# Designing a minibinder against a TIGR00725 family protein

The target is a protein of the TIGR00725 family. The sequence used here, which may represent a single domain, is: MERPKHVGVIGAGDCSDKTYQMARHLGAGIGKKGWILVCGGLGGVMEAAARGCVEAGGMTVGILPGLDKTSANLYVKIPLATGLGEGRNLLVVRASDVLVSVAGGYGTLSEIALALKVNKPVIGLETWEDIQDVQYVSDPEEAIQKISELK

The binder is a helical miniprotein of 70 residues, and its starting sequence is: SLLEKYKDQMNAVELIILKQSHITFEVAKERGVLYSLKRIREFLQAMFKGSISEELIQEVAEDIYREVMQ

In silico complex, binder last:
Amino acid sequence: MERPKHVGVIGAGDCSDKTYQMARHLGAGIGKKGWILVCGGLGGVMEAAARGCVEAGGMTVGILPGLDKTSANLYVKIPLATGLGEGRNLLVVRASDVLVSVAGGYGTLSEIALALKVNKPVIGLETWEDIQDVQYVSDPEEAIQKISELK
Amino acid sequence: SLLEKYKDQMNAVELIILKQSHITFEVAKERGVLYSLKRIREFLQAMFKGSISEELIQEVAEDIYREVMQ
Repeated sequence: MERPKHVGVIGAGDCSDKTYQMARHLGAGIGKKGWILVCGGLGGVMEAAARGCVEAGGMTVGILPGLDKTSANLYVKIPLATGLGEGRNLLVVRASDVLVSVAGGYGTLSEIALALKVNKPVIGLETWEDIQDVQYVSDPEEAIQKISELK
Repeated sequence: SLLEKYKDQMNAVELIILKQSHITFEVAKERGVLYSLKRIREFLQAMFKGSISEELIQEVAEDIYREVMQ
């Protein structure tokens, strides 16, 4: 039996309403596909994507920077405390088969770079531009299609 | 290496963050993107979240800029 894809969603812990809605739409697509959403477990993009995934009946994993699993947003079904601070970013990358970067700041840039370093595909949605080997897309539906095409 | 230079000034978690930061800018350069010293400093501030001094942040940023971005 084929195991479900693990889709990492990376993005900032604070975001605009527009970015929130976009991340939530992406999360719903992940859930509808039966894939597992992996994120950093906090607010903003991470929360929006986890919310969309749960609303679509999907499973969500949050890999948290702190020591307390209850710090996870309410949509993380499986919270994993690490105590590694921003050092947990490599764990998010390693837990994922593909990463979708949504907007984001410097923590997001770190995760993009780590993913590329360990040869994981990265799909960029309104995120850090002009990085070679990032597959930039225009909307969440295009991201879902790209993930579906991965073997 | 940067890890050897800073090993007595940072705890284990901070050294992991240092390594990830160094990798971040190495990968960016390999993928055709160069960042200013100011951007590197801002990145490090965001990653370390105050756990190390601004003076140490500046020293690390200068090392990364010199070794990676030029």

The site on the target combines helical surface, running from E86 to L90 and from Y106 to K117, with loop residues that include L84, W128 and I131 to D133. The binder faces it with its second and third helices and the loops that follow them. Every residue numbered above 70 in this account belongs to the target, and every lower number to the binder.

All structures and binding outcomes described here are computational predictions rather than measurements. Each round makes one or more replacements in the baseline, the best design so far, and compares the result with it.

## Helix 3 and the surface around Y106

Round 1 pairs V13I with F43L. In the starting design, V13 on helix 2 rests against target L84, while the F43 ring on helix 3 lies against Y106, L109 and S110. Incorporating both replacements is predicted to reduce affinity sharply, so the baseline stands.

I13 still meets L84, but L43 reaches only Y106. Elsewhere, Q20 loses its hydrogen bond to the backbone of target L90, and A46 loses contact with Y106. Leucine probably covers less of this surface than the broad phenyl ring, although V13I may share responsibility.

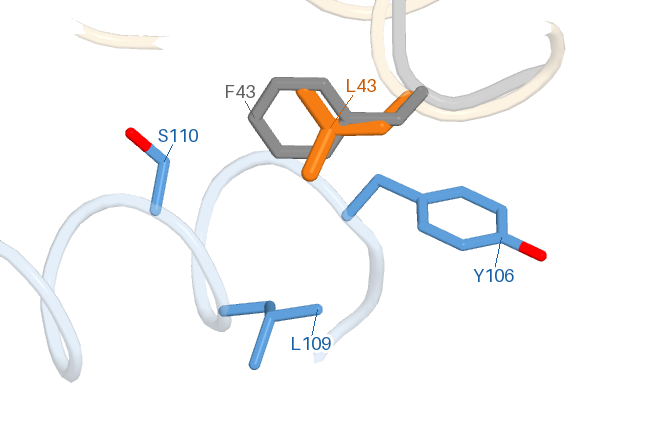
F43L beside target Y106, L109 and S110, with the old side chain in gray, the new one in orange and the target's residues in blue. Each close-up shows one of several predicted models, with close polar atoms joined by dashes; the description keeps to bonds found in a majority of the models.

Round 2 tests E42I alone. E42, on helix 3, both packs against target Y106 and forms a hydrogen bond with it. Following the replacement, predicted binding is reduced, and the baseline is unchanged.

I42 keeps the packing, but a hydrocarbon side chain cannot accept a hydrogen bond. Tyrosine offers a polar hydroxyl as well as a ring, and glutamate appears to make better use of that combination.

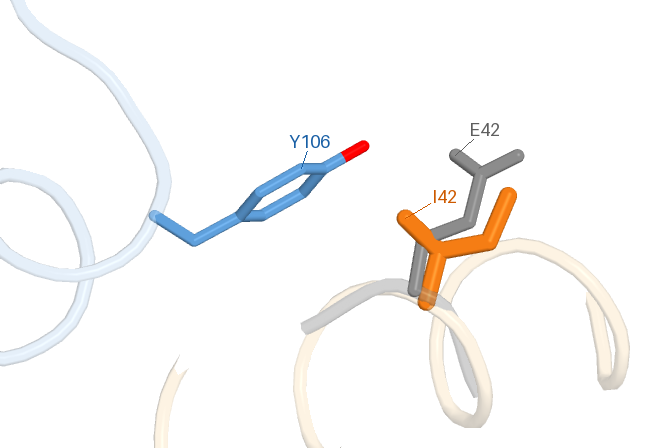
E42I beside target Y106.

Round 3 makes the single replacement F43I, at the ring that spans target Y106, L109 and S110. When binding is modelled, the replacement hurts it severely and is set aside.

The variant has no reliable bound position, so no new contacts can be described. Because nothing else changes, the loss belongs to position 43. Hydrophobicity alone is evidently insufficient there: the compact, branched isoleucine is probably a poor substitute for a large, flat nonpolar surface.

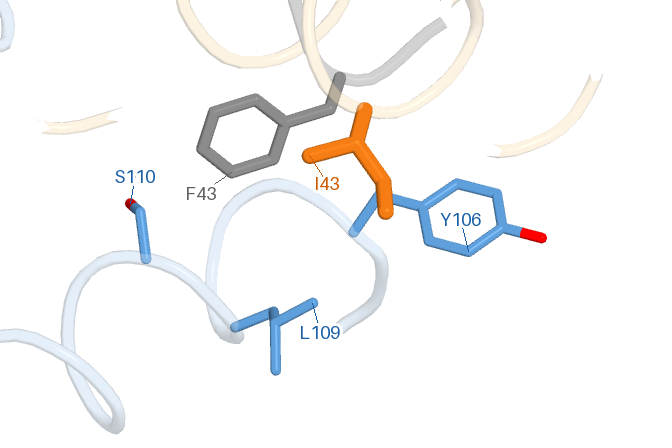
F43I with target Y106, L109 and S110.

## Helix 1, away from the site

Round 4 introduces L3Q near the start of helix 1, where the leucine has no consistent contact with the target. The predicted consequence is strengthened binding, and L3Q becomes part of the baseline.

Q3 makes no consistent contact either, so the interface does not explain the gain. Glutamine suits helices and tolerates water better than leucine, which may benefit the binder's own fold.

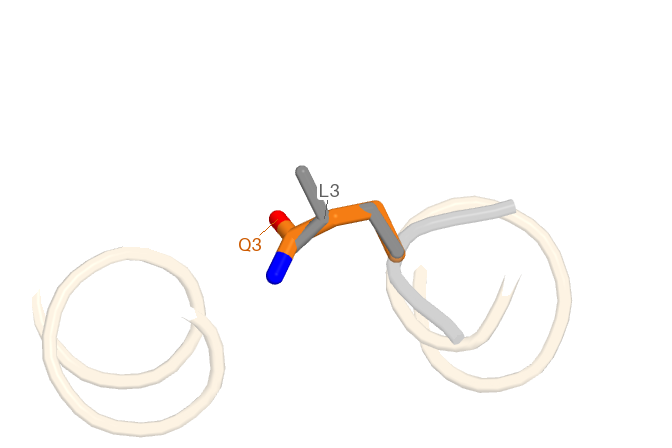
L3Q, with no target residue near enough to be drawn.

## Helix 2 and its neighbors along the site

Round 5 combines R31L and F43M. R31, at the end of helix 2, packs against target L116, I131 and Q132, forms a salt bridge with D133, and hydrogen-bonds to the backbone of L116. Its own backbone also pairs with that of Q132. F43 still covers Y106, L109 and S110. Relative to the baseline, this variant is expected to bind far worse, and it is dropped.

No dependable complex emerges. Leucine cannot make arginine's polar side-chain interactions, and flexible methionine lacks phenylalanine's ring. Either change could be sufficient, especially given the sensitivity of position 43 in round 3.

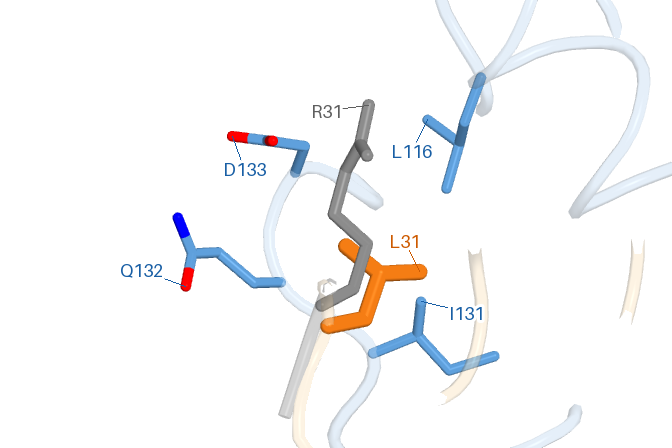
R31L, with the variant laid onto the earlier design's pose, beside target L116, I131, Q132 and D133.

Round 6 makes the adjacent replacements T24A and F25L in helix 2. T24 sits against target L109, S110 and A113, whereas F25 makes no lasting contact. Incorporating the pair is predicted to boost affinity, and both enter the baseline.

A24 now touches only S110, and L25 remains off the interface. Packing shifts around them: A28 and V33 gain contact with target L109 as Y35 loses its hold there, V27 leaves L116, and R31 gives up its hydrogen bond to the L116 backbone. Alanine is smaller than threonine and more favorable in a helix, so it may let helix 2 settle more comfortably. Its contribution cannot be separated from that of F25L.

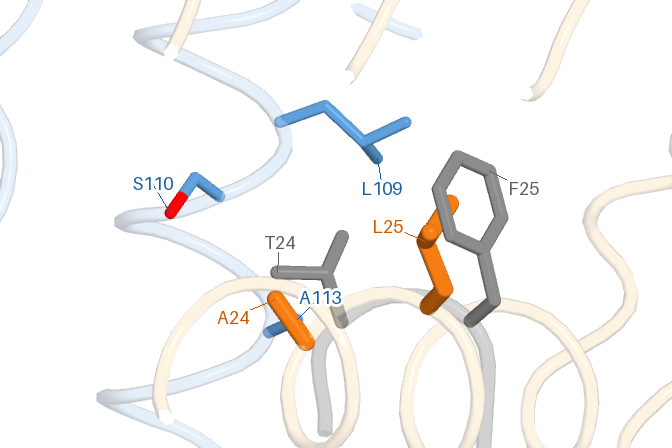
T24A and F25L with target L109, S110 and A113.

Round 7 tests V27I with R31K. V27 lies against target A113 and K117, and R31 engages L116 and the loop from I131 to D133. Following these replacements, computed binding is essentially unaltered, and neither is kept.

I27 meets the same partners as valine. K31 loses contact with I131 but retains the rest, including the D133 salt bridge and the backbone bond to Q132. Both replacements preserve the original chemistry, which probably accounts for the similar result.

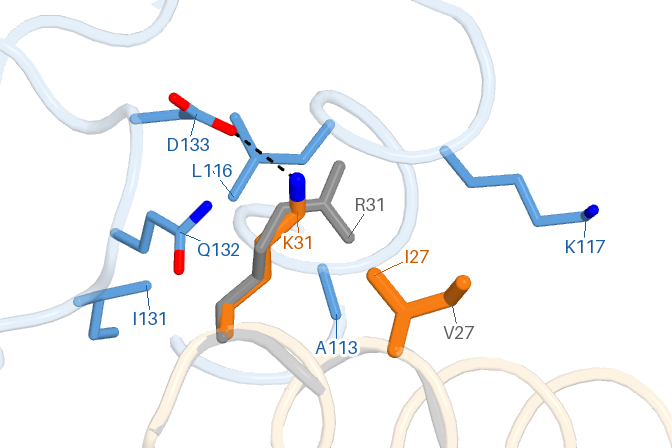
R31K and V27I with target A113, L116, K117, I131, Q132 and D133.

Round 8 pairs Q20E with F43H. Q20, in helix 2, hydrogen-bonds to the backbone of target E86 and L90 and packs against G87 and L114. F43 in this baseline contacts Y106 and S110. In the modelled evaluation, the pair hurts binding badly and is discarded.

The binder finds no convincing placement. Glutamate resembles glutamine in shape, but it loses the amide's hydrogen-bond donor and brings negative charge near E86. Histidine keeps a ring, though a smaller and more polar one. Both are plausible causes, and this round cannot distinguish them.

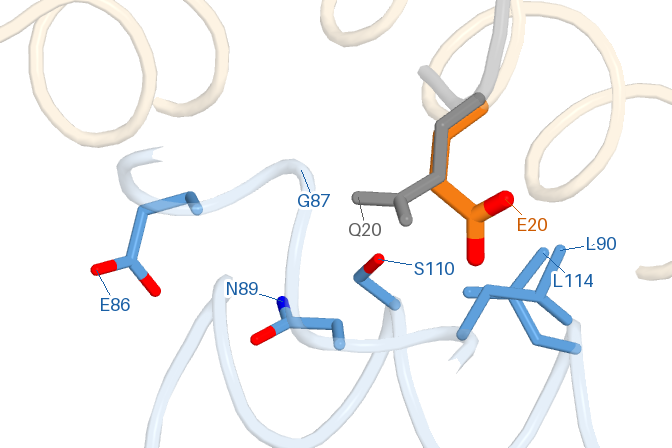
Q20E, with the variant laid onto the earlier design's pose, among target E86, G87, N89, L90, S110 and L114.

Round 9 introduces A28S and R31H. A28, in helix 2, packs against target L109, while R31 contacts L116 and the loop that carries its salt-bridge partner, D133. The predicted consequence is preserved binding, and the baseline stays in place.

S28 only grazes L109 and A113, and R39 loses contact with W128. H31 packs against L116 and D133, keeps the backbone pairing with Q132, and adds hydrogen bonds to D133 and the Q132 backbone. This suggests that hydrogen bonding can stand in for the salt bridge.

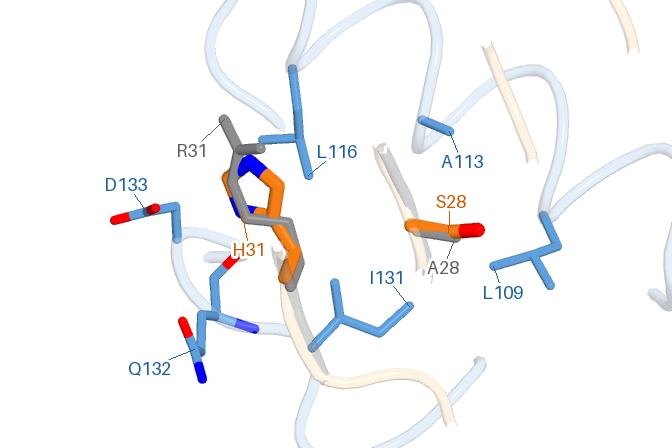
R31H and A28S with target L109, A113, L116, I131, Q132 and D133.

Round 10 makes I16L and A24L, both in helix 2. I16 lightly brushes target L84 and G87, and A24 sits against S110. Relative to the baseline, the variant is predicted to bind much worse and is not retained.

No trustworthy bound arrangement is found. Position 24 accommodates threonine and alanine, so the longer leucine probably crowds the target helix. An effect of I16L cannot be excluded.

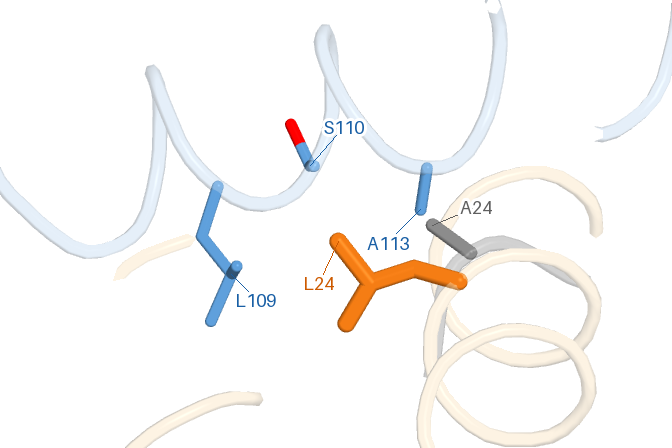
A24L with target L109, S110 and A113.

## The edges of the interface

Round 11 combines R39W and A46K on helix 3. R39 packs against target Y106 and W128, and A46 is only marginally in contact with E86 and Y106. Incorporating these replacements is expected to reduce affinity, so the baseline is kept.

W39 reaches Y106, L109 and W128, K46 packs against Y106, and K49 gains a salt bridge with E86. However, M47 moves from S110 to Y106, and A28 loses L109. The added bulk may disturb the seating of the helices, offsetting the new contacts.

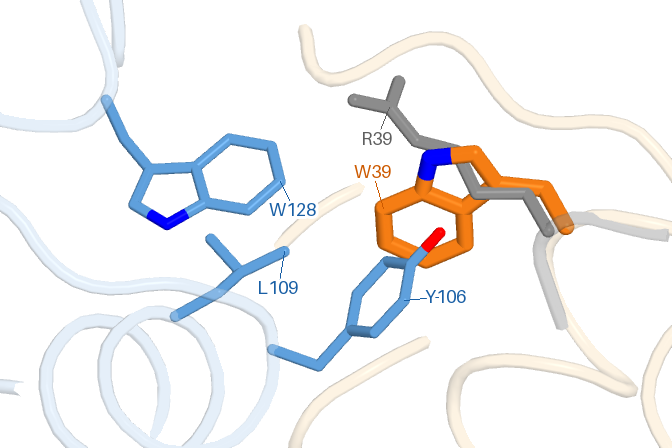
R39W with target Y106, L109 and W128.

Round 12 pairs R31K with K49R. R31 lies against L116 and the loop from I131 to D133, while K49, in the loop after helix 3, packs against target E86. Following this exchange of basic residues, predicted binding is about the same, and neither replacement is adopted.

K31 again loses I131 while keeping the D133 salt bridge. R49 adds a salt bridge with E86 without an evident net benefit, perhaps because ion pairs at an interface's edge compete with water.

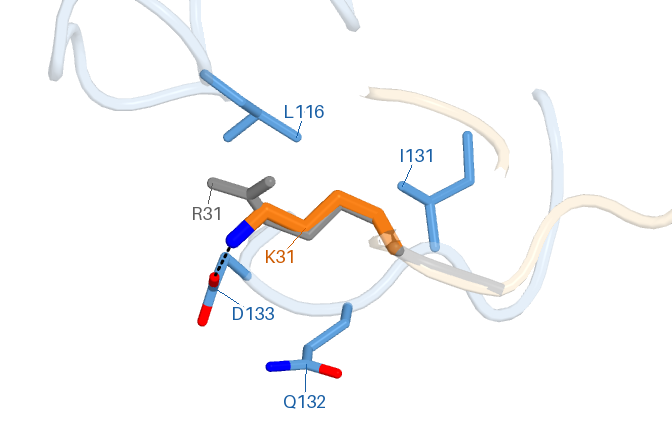
R31K with target L116, I131, Q132 and D133.

Round 13 tests R39D alone, reversing the charge of the residue that lies against target Y106 and W128. In the model, this neither helps nor hurts binding appreciably, and the baseline remains.

D39 scarcely reaches Y106. A28 also loses its packing on L109, and E42 its hydrogen bond to Y106. Position 39 therefore seems to need neither length nor positive charge. The E42 bond is dispensable in this variant, so its loss may not fully explain round 2.

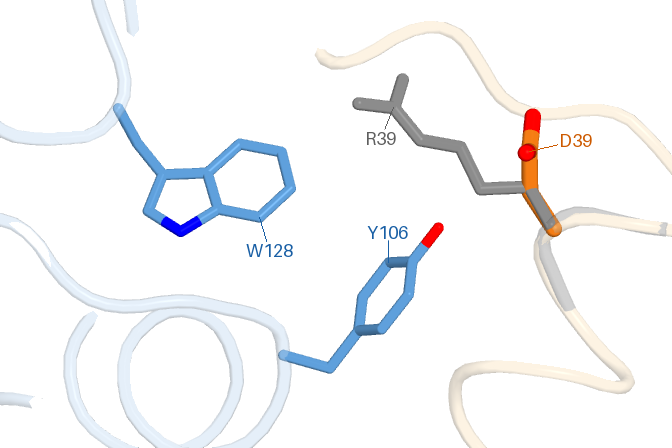
R39D with target Y106 and W128.

## The end of helix 2 and the following loop

Round 14 introduces K29H and Y35L. K29, in helix 2, has no persistent target contact, and Y35, in the loop, just brushes target L109. The computed consequence is strengthened binding, and both replacements join the baseline.

Neither new side chain holds a steady contact, and R31 loses its packing against I131. These contacts do not account for the improvement, which could arise from the binder's own conformation and cannot be assigned to either replacement alone.

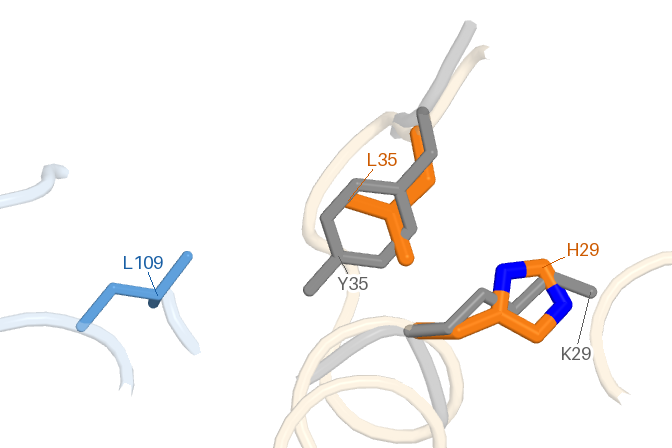
Y35L and K29H with target L109.

Round 15 makes I16M and R31Q. I16 has only glancing contact with target L84 and G87. R31 packs against L116 and Q132, pairs with the Q132 backbone and forms the D133 salt bridge. Relative to the baseline, the variant is predicted to bind about equally well and is not carried forward.

M16 packs more fully on L84 and G87, while Q20 trades its hydrogen bonds to the E86 and L90 backbone for bonding to that of G87. Q31 packs against L116, I131 and D133, keeps the Q132 pairing, and hydrogen-bonds to both the side chain and backbone of D133. As with histidine, a hydrogen-bond donor seems able to replace the positive charge.

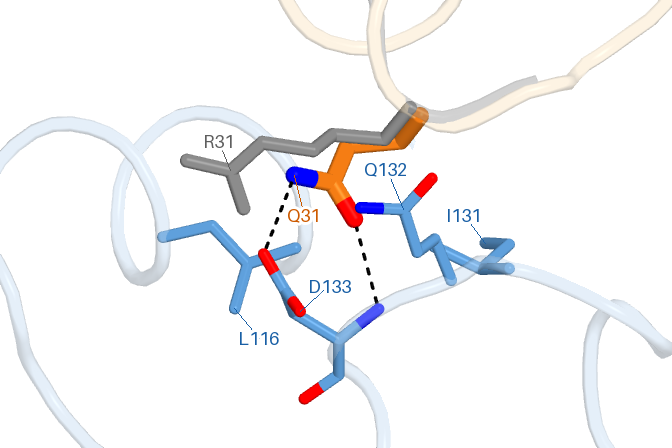
R31Q with target L116, I131, Q132 and D133.

Round 16 combines A28P and R31E. A28 lightly touches target L109 and A113, and R31 retains its contacts with L116, Q132 and D133. Incorporating the pair is predicted to reduce affinity greatly, and the baseline stands.

The complex cannot be modelled with confidence. Proline lacks the backbone NH needed within a helix and may distort helix 2, while glutamate would face the like charge of D133. Either could account for the loss.

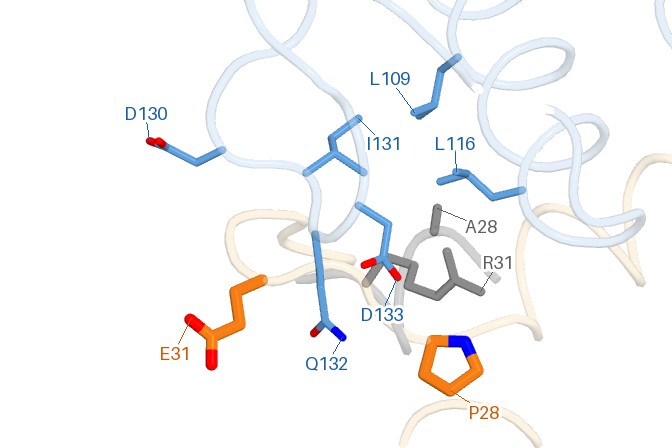
R31E and A28P, with the variant laid onto the earlier design's pose, beside target L109, L116, D130, I131, Q132 and D133.

## The interface as a whole

The best design is the one from round 14, carrying L3Q, T24A, F25L, K29H and Y35L. Its sequence is: SLQEKYKDQMNAVELIILKQSHIALEVAHERGVLLSLKRIREFLQAMFKGSISEELIQEVAEDIYREVMQ

It is predicted to bind far better than the starting design, and its interface is modelled with confidence. Among the replaced residues, only A24 steadily contacts the target, here at S110 and L114.

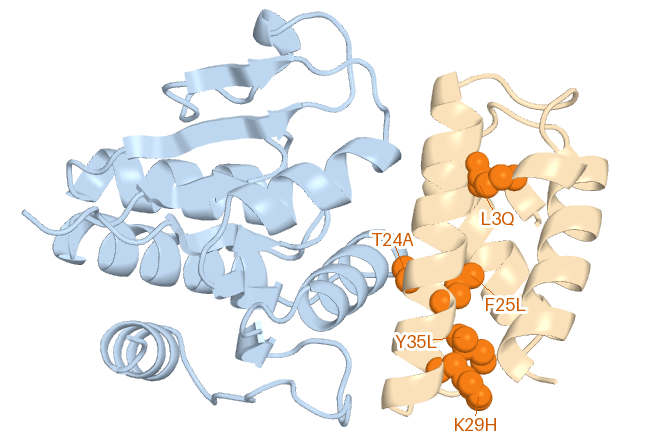
The whole final complex, with the target in pale blue, the binder in pale orange and the side chains that differ from the start as orange spheres.

For this target, the predictions favor a large nonpolar ring at binder position 43, spanning Y106, L109 and S110. Every variant without that phenylalanine fares far worse, though only isoleucine is tested alone. Beside it, glutamate at 42 is preferred to isoleucine against Y106.

Along helix 2, the models favor a small residue at 24 and retain glutamine at 20, whose amide can bond to the target backbone around E86 and L90. Position 31 appears to need a polar side chain that can donate a hydrogen bond to D133, with arginine, lysine, histidine and glutamine all accommodated. Nonpolar packing completes the interface: V13 on L84, I23 on K117, V27 on A113 and K117, V33 on L109 and I131, and M47 on S110. At the edge, either lysine or arginine at 49 suits E86.

The predictions argue against bulk at 24, proline at 28, acidic residues at 20 or 31, leucine at 31, and enlarging 39 and 46 together, although each of these cautions rests on paired replacements. They favor preserving the central contacts while also exploring positions off the interface, where a change can improve predicted binding without touching the target.